Edits to a minibinder against an Arthrobacter response regulator

An arginine at the end of a helix marks one edge of the site on the target, a response regulator transcription factor from Arthrobacter, possibly shown here as a single domain. The structures were modelled, so every binding effect is a prediction rather than a measurement.

Target sequence: MGTQGRCVVIEEDPDIRGLLCLALSRAGFNVKTESTGAAGVHAVAEDEHVELVTVDVALPDLRGSTVLHALREVSRVPILVISARAEPVDRLTALESGATAYLTKPFRLRELQDLVHTLAPAK

Starting binder: MSLFEILADQGVDLTLAEQALVTLEEFMAQLPKDSPFYKAAKRQYERAKRRYEERLRRRRRRRQ

Folding the sequences together gives this model.
């Protein structure tokens, strides 16, 4: 019954990665999780059915703007950045690098749910 | 009182582990206990709680 399509979650922290997987699966996505930027970009590039990407920019292998640029080379889908960095310049940099929206940590579950609904409304 | 509310009342900045615990509690609260999503969230909550408690034990040892 995963009728929302595919979501790729790129997140190094296993607890946040697991939480995102659960929340997005409950929202109806078929969720694929990756723990590095390179693996995340590859997963998006290899799957034309991806309809949403979430990416935490604190990744072990790639800087956040590098991951966003790479994602935009392979996909036009909505990209939600999740980040502990809350300065306005960090948000603007992410948007200029191709992010569609920006969610700061700490976040409430409802904030995540509302953003996902906006970015990928139920069909 | 949730863990997040306890820590906020004490003026403690949240960590990634504390964020996950709070958000998993919120997720479980939206679900019946017999739901597969509730059960999965509870397993993840227990794992995140163990990591959080291990960090607390390491901090206490360093201060002693």
């Amino acid at each position: 019954m995963g009728t929302q399509g595919r979501c790729v979650v790129i997140e190094e922290d296993p607890d946040i990665r697991g939480l995102l997987c659960l929340a997005l699966s409950r929202a109806g996505f078929n969720v694929k999780t990756e723990s590095t930027g390179a693996a995340g970009v590859h997963a998006v590039a290899e799957d034309e059915h991806v309809e949403l990407v979430t990416v935490d920019v604190a990744l072990p292998d790639l800087r956040g703007s590098t991951v966003l640029h790479a994602l935009r080379e392979v996909s036009r889908v909505p990209i939600l950045v999740i980040s502990a960095r809350a300065e306005p310049v960090d948000r603007l940099t992410a948007l200029e690098s191709g992010a569609t929206a920006y969610l700061t940590k700490p976040f409430r579950l409802r904030e995540l749910q509302d953003l996902v609904h906006t970015l990928a409304p139920a069909k | 009182m949730s863990l997040f509310e306890i820590l906020a009342d004490q003026g403690v900045d949240l960590t990634l582990a504390e964020q996950a615990l709070v958000t998993l509690e919120e997720f479980m609260a939206q679900l019946p206990k017999d739901s597969p999503f509730y059960k999965a969230a509870k397993r993840q909550y227990e794992r995140a709680k163990r990591r959080y408690e291990e960090r607390l034990r390491r901090r206490r040892r360093r201060r002693q």

The 64-residue binder laid two helices across the site. Its first faced target L19, L22, R26 and the stretch from K105 to L109, and its second ran from target R26 toward D15. Each variant was made from, and compared with, the best design so far, called the parent.

(1) The edit Q19->R gave a far looser predicted hold on the target. In the binder's first helix, Q19 had packed against target I16, P106 and F107 and hydrogen-bonded to the F107 backbone. The variant could not be placed reliably, so its contacts are unknown. A longer, charged side chain may not fit this largely nonpolar spot.

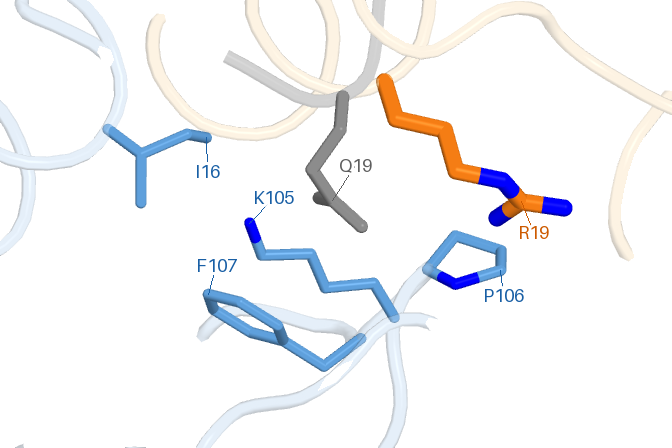
Q19->R, laid onto the parent's pose near target I16, K105, P106 and F107, with the old side chain gray, the new one orange and target residues blue. Dashes in these pictures mark polar contacts in a single prediction; the text goes by what most predictions agree on, which may be fewer bonds.

(2) With A20->V, predicted binding improved. Alanine in the first helix had touched only target D15, whereas valine also reached target I16, which binder Q19 ceased to contact. The branched side chain probably covered this nonpolar surface better. The variant became the parent.

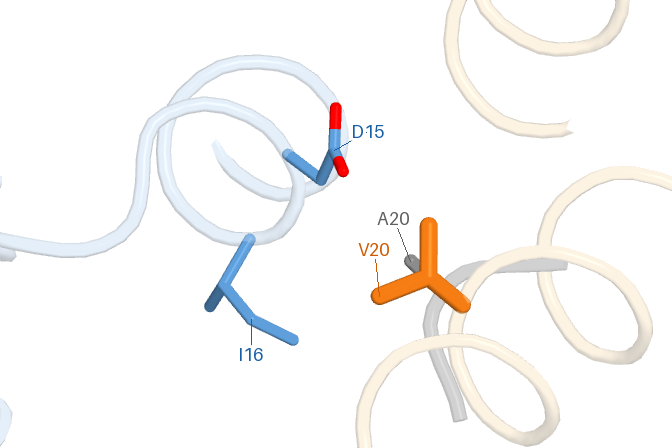
A20->V beside target D15 and I16.

(3) In the models, K39->E appeared to boost binding. Neither residue at this second-helix position made steady contact with the target. Elsewhere, binder R51 gained packing on target P14, and binder Q44 lost its hydrogen bonds to the backbone of target G18 and L19. These shifts do not readily explain the gain. The edit was carried forward.

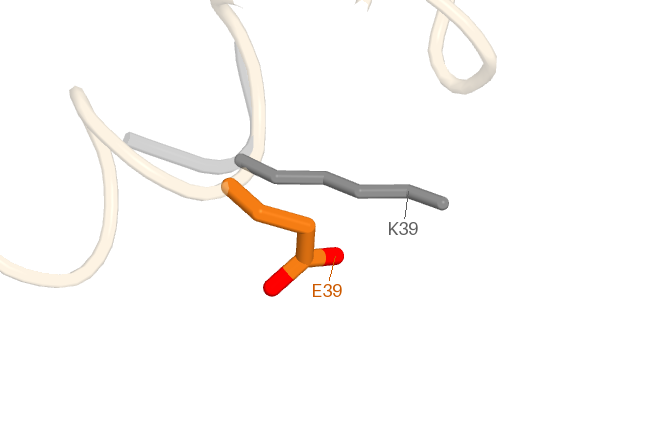
K39->E, with no target residue close enough to draw.

(4) For A29->G + F37->Q + R55->K, the computed consequence was a loss in binding. Binder position 29 lay clear of the target throughout, though glycine tends to destabilize helices. In the second helix, F37 had rested on target S25 and R26, and R55 had formed a salt bridge with target D13. Neither replacement kept a steady contact. Any of the three edits could have contributed, and none was retained.

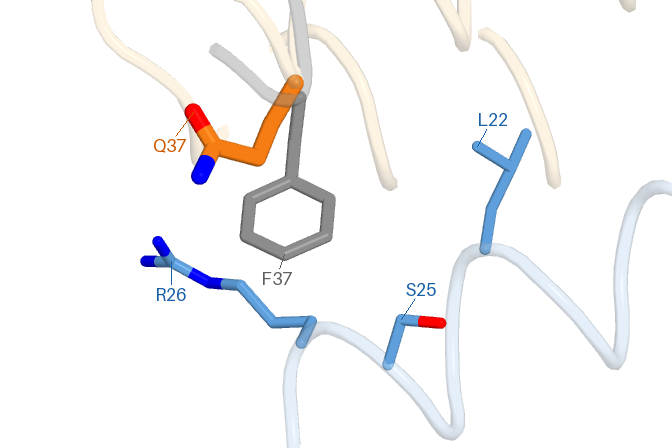
F37->Q near target L22, S25 and R26.

(5) Compared with the parent, F27->L produced much looser predicted binding. From the first helix, the phenylalanine had spanned target L22, A23, R26 and L109, while leucine reached only L22 and L109. Binder F4 also left target P106. In this parent, the smaller side chain seems to have covered too little of the patch.

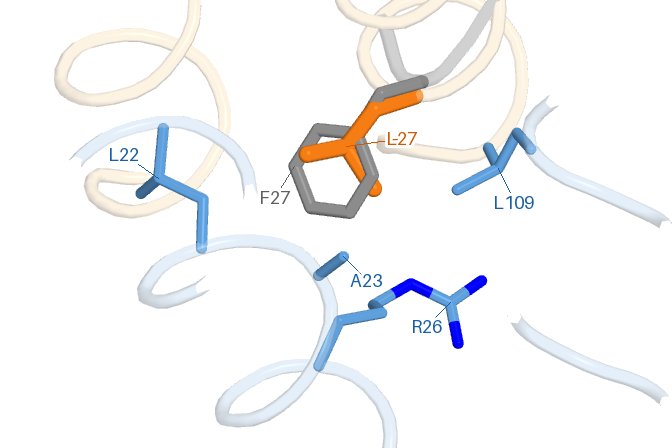
F27->L among target L22, A23, R26 and L109.

(6) The modelled effect of T23->D + E25->Q + F27->L was strongly unfavorable. Binder D23 kept the threonine's packing on target L19 and L109 and added a hydrogen bond to the L109 backbone, while binder E26 lost its own bond and packing there. Binder position 25 stayed out of contact, and L27 touched only target L22. Since F27->L alone had been very costly in this parent, the result said little about the other two edits.

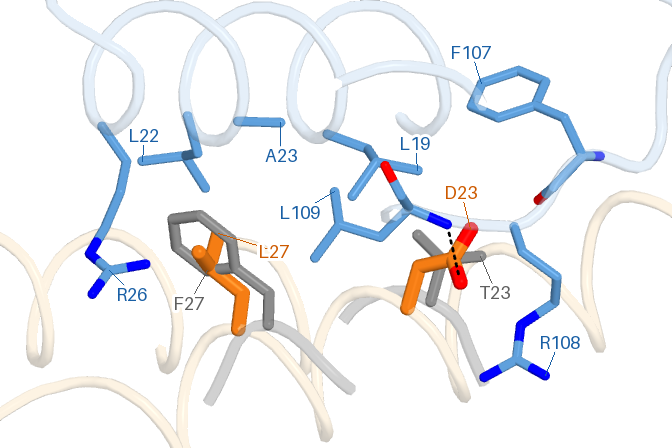
F27->L and T23->D near target L19, L22, A23, R26, R108 and L109.

(7) The combination T23->D + A40->E + R43->A tightened the predicted hold. Binder D23 kept the threonine's contacts, added packing on target R108 and hydrogen-bonded to the L109 backbone. Binder E26 gave up that backbone bond and its salt bridge with R108. Target L109 begins a helix, where exposed backbone amides generally suit an aspartate. In the binder's second helix, E40 packed on target L22, which alanine had only grazed, and position 43 remained out of contact. All three edits were carried forward, their separate shares unknown.

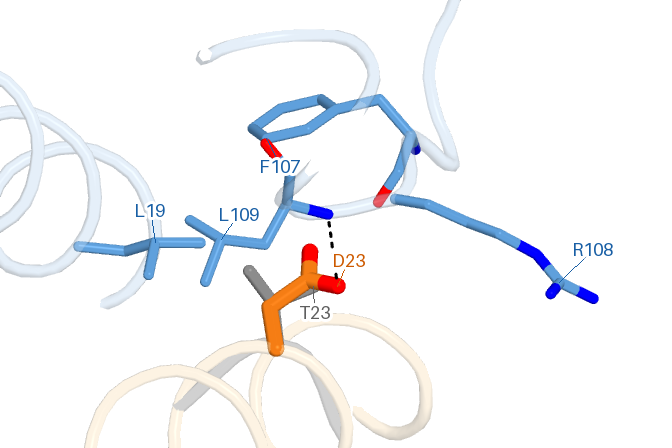
T23->D beside target L19, F107, R108 and L109.

(8) When L16->F + A48->S was introduced, computed binding improved. In the first helix, F16 kept the leucine's contacts with target K105 and P106 and extended to A84. In the second, S48 kept the alanine's packing on target D15 and added a hydrogen bond to it. Binder A41 gained contact with target L22, while Q44 lost hydrogen bonds to the target backbone. The broader ring, the small hydroxyl or both may have helped. This variant became the parent.

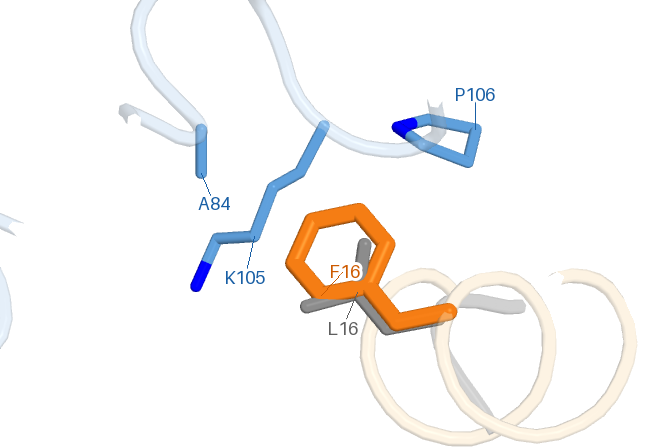
L16->F beside target A84, K105 and P106.

(9) According to the modelling, F37->Q appeared to compromise binding severely. Glutamine made no steady contact where the ring had lain against target S25 and R26, and binder A41 lost target L22. In this parent, a flexible polar side chain was apparently a poor substitute for nonpolar packing along the arginine.

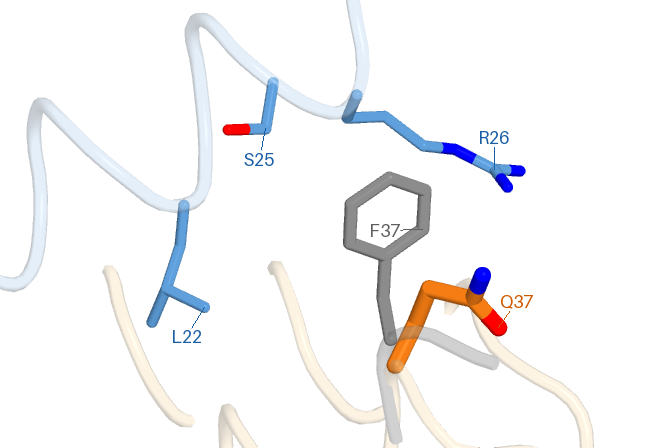
F37->Q near target L22, S25 and R26.

(10) For L24->I + E26->D + R55->H, the prediction was a large loss in binding. In the parent, binder L24 had packed on target L19, E26 had packed on target L109, and R55 had paired with target D13. The edits moved a branch point, shortened an acid and removed a dependable positive charge. No trustworthy complex emerged, so the cause could not be located.

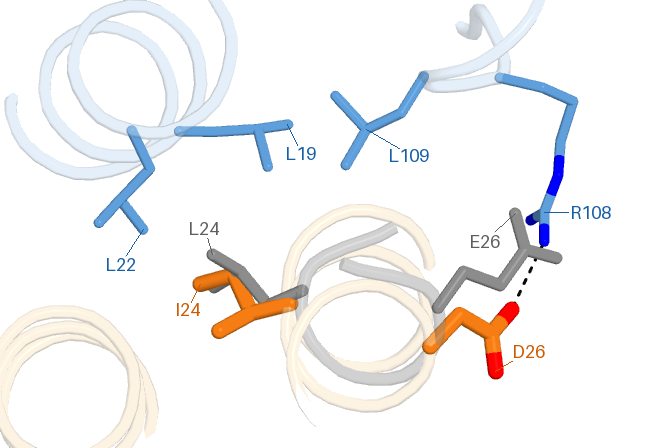
L24->I and E26->D near target L19, L22, R108 and L109.

(11) Relative to the parent, F37->L produced roughly equivalent predicted binding. Leucine kept contact with target R26 and exchanged S25 for L22, which binder E40 no longer touched. An aromatic ring thus seemed unnecessary here, since another sizeable nonpolar side chain served about as well. The parent was kept.

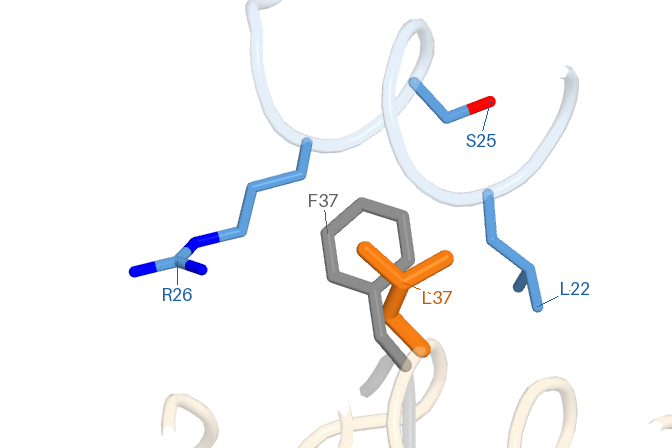
F37->L beside target L22, S25 and R26.

(12) The computed effect of F4->P was essentially null. By this stage binder F4 had no steady target contact, and proline made none either. Its place near the start of the first helix, where proline is often tolerated, may have limited any disruption. The edit was not adopted.

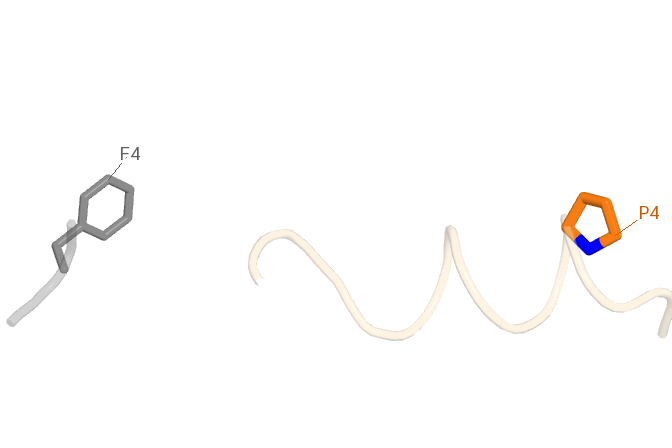
F4->P, with the old binder laid onto the new pose and no target residue close enough to draw.

(13) The edit S48->H left the predicted hold far looser. Serine had packed against target D15 and hydrogen-bonded to it, whereas the histidine variant yielded no reliable binding geometry. Both alanine and serine had fitted here, suggesting that the ring was too bulky for the gap.

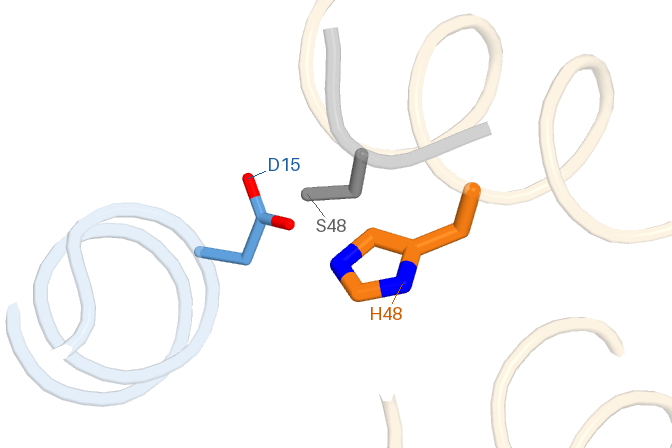
S48->H beside target D15.

(14) With F16->L + F27->L, modelled binding worsened. Binder L16 retained only target K105, losing A84 and P106, and binder L27 retained target L22 and L109 but lost A23 and R26. Binder E40 and A41 also left target L22. New contacts from binder Q19 to the target F107 backbone and from Q30 to target R26 apparently did not compensate. The loss could not be divided between the two edits.

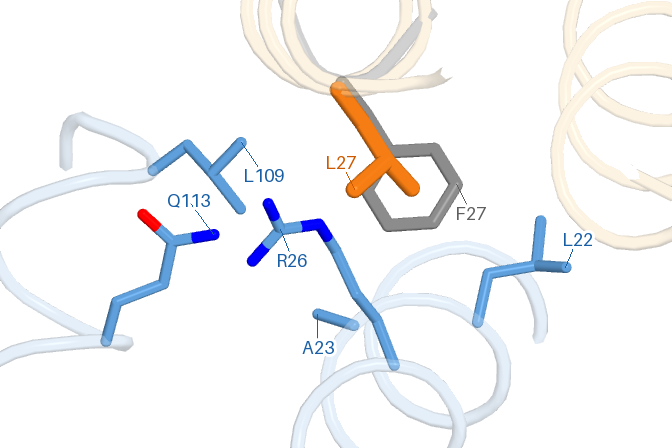
F27->L near target L22, A23, R26, L109 and Q113.

(15) By the calculations, F16->Y appeared to be neutral. Tyrosine packed on target A84, K105 and P106 just as phenylalanine had, and its hydroxyl found no steady hydrogen-bond partner on the target. Either ring seemed to suit the position, and the parent stood.

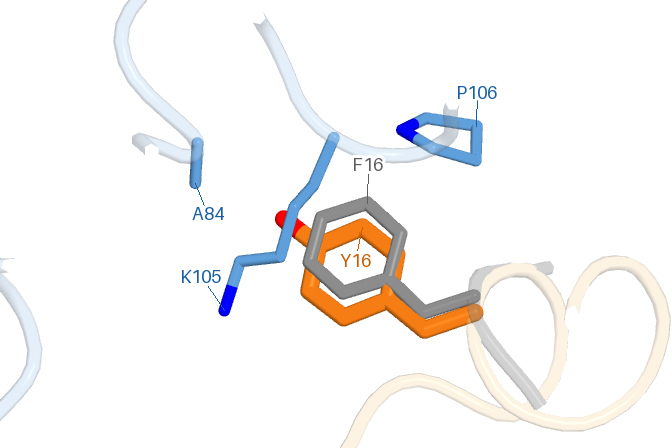
F16->Y beside target A84, K105 and P106.

(16) For F27->L + F37->Q, predicted binding showed little difference. Binder Q37 again made no steady contact, but L27 this time kept the phenylalanine's contacts with target L22, A23, R26 and L109. Binder V20 gained target L19 and Q30 gained packing on target R26, while E40 and A41 lost target L22. Each edit had been very costly alone, F27->L in an earlier parent. Repacking may have compensated, but the contacts do not fully explain the result. The pair was not adopted.

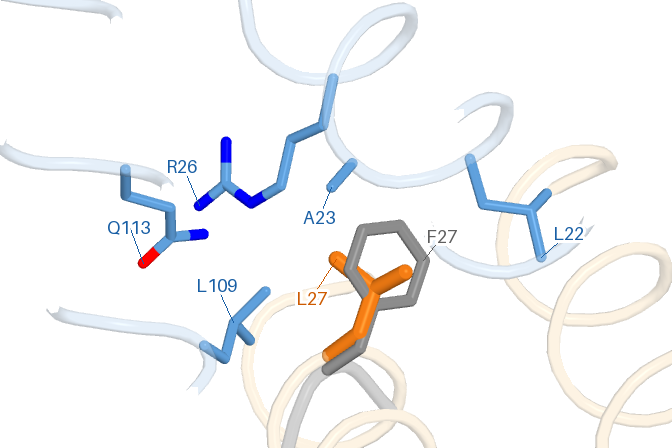
F27->L among target L22, A23, R26, L109 and Q113.

The best design overall was variant 8, which carried L16->F + A20->V + T23->D + K39->E + A40->E + R43->A + A48->S. It was predicted to bind far better than the starting binder, with a confidently modelled interface.

Final binder: MSLFEILADQGVDLTFAEQVLVDLEEFMAQLPKDSPFYEEAKAQYERSKRRYEERLRRRRRRRQ

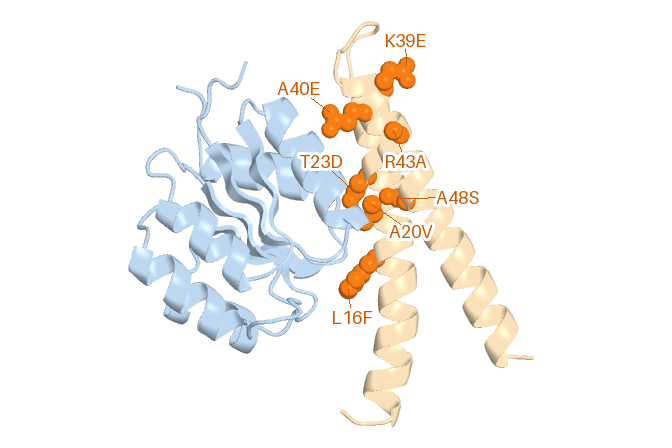
The whole final complex, with the target pale blue, the binder pale orange and side chains that differ from the start as orange spheres.

For this target, the predictions favored nonpolar packing over L19, L22 and L109 and along R26. Binder L24, F27 and F37 supplied much of it. Phenylalanine was the safer choice at binder position 27, and either phenylalanine or leucine served at 37. Leucine at 27 and glutamine at 37 were usually costly, although the two together were tolerated. Toward the other end of the site, the models favored valine at binder position 20, near target D15 and I16, and accepted either phenylalanine or tyrosine at 16, over target A84, K105 and P106.

Polar contacts surrounded this packing in the favored design. Binder D23 bonded to the target L109 backbone and Q30 to target R26 and Q113. The small binder S48 bonded to target D15, and binder R51 and R55 formed salt bridges with target D15 and D13, respectively. The benefits of D23, S48 and F16 were seen only alongside other edits. The predictions argued against arginine in place of binder Q19, a bulky side chain such as histidine at 48, and the combined replacement of binder L24, E26 and R55 tried here.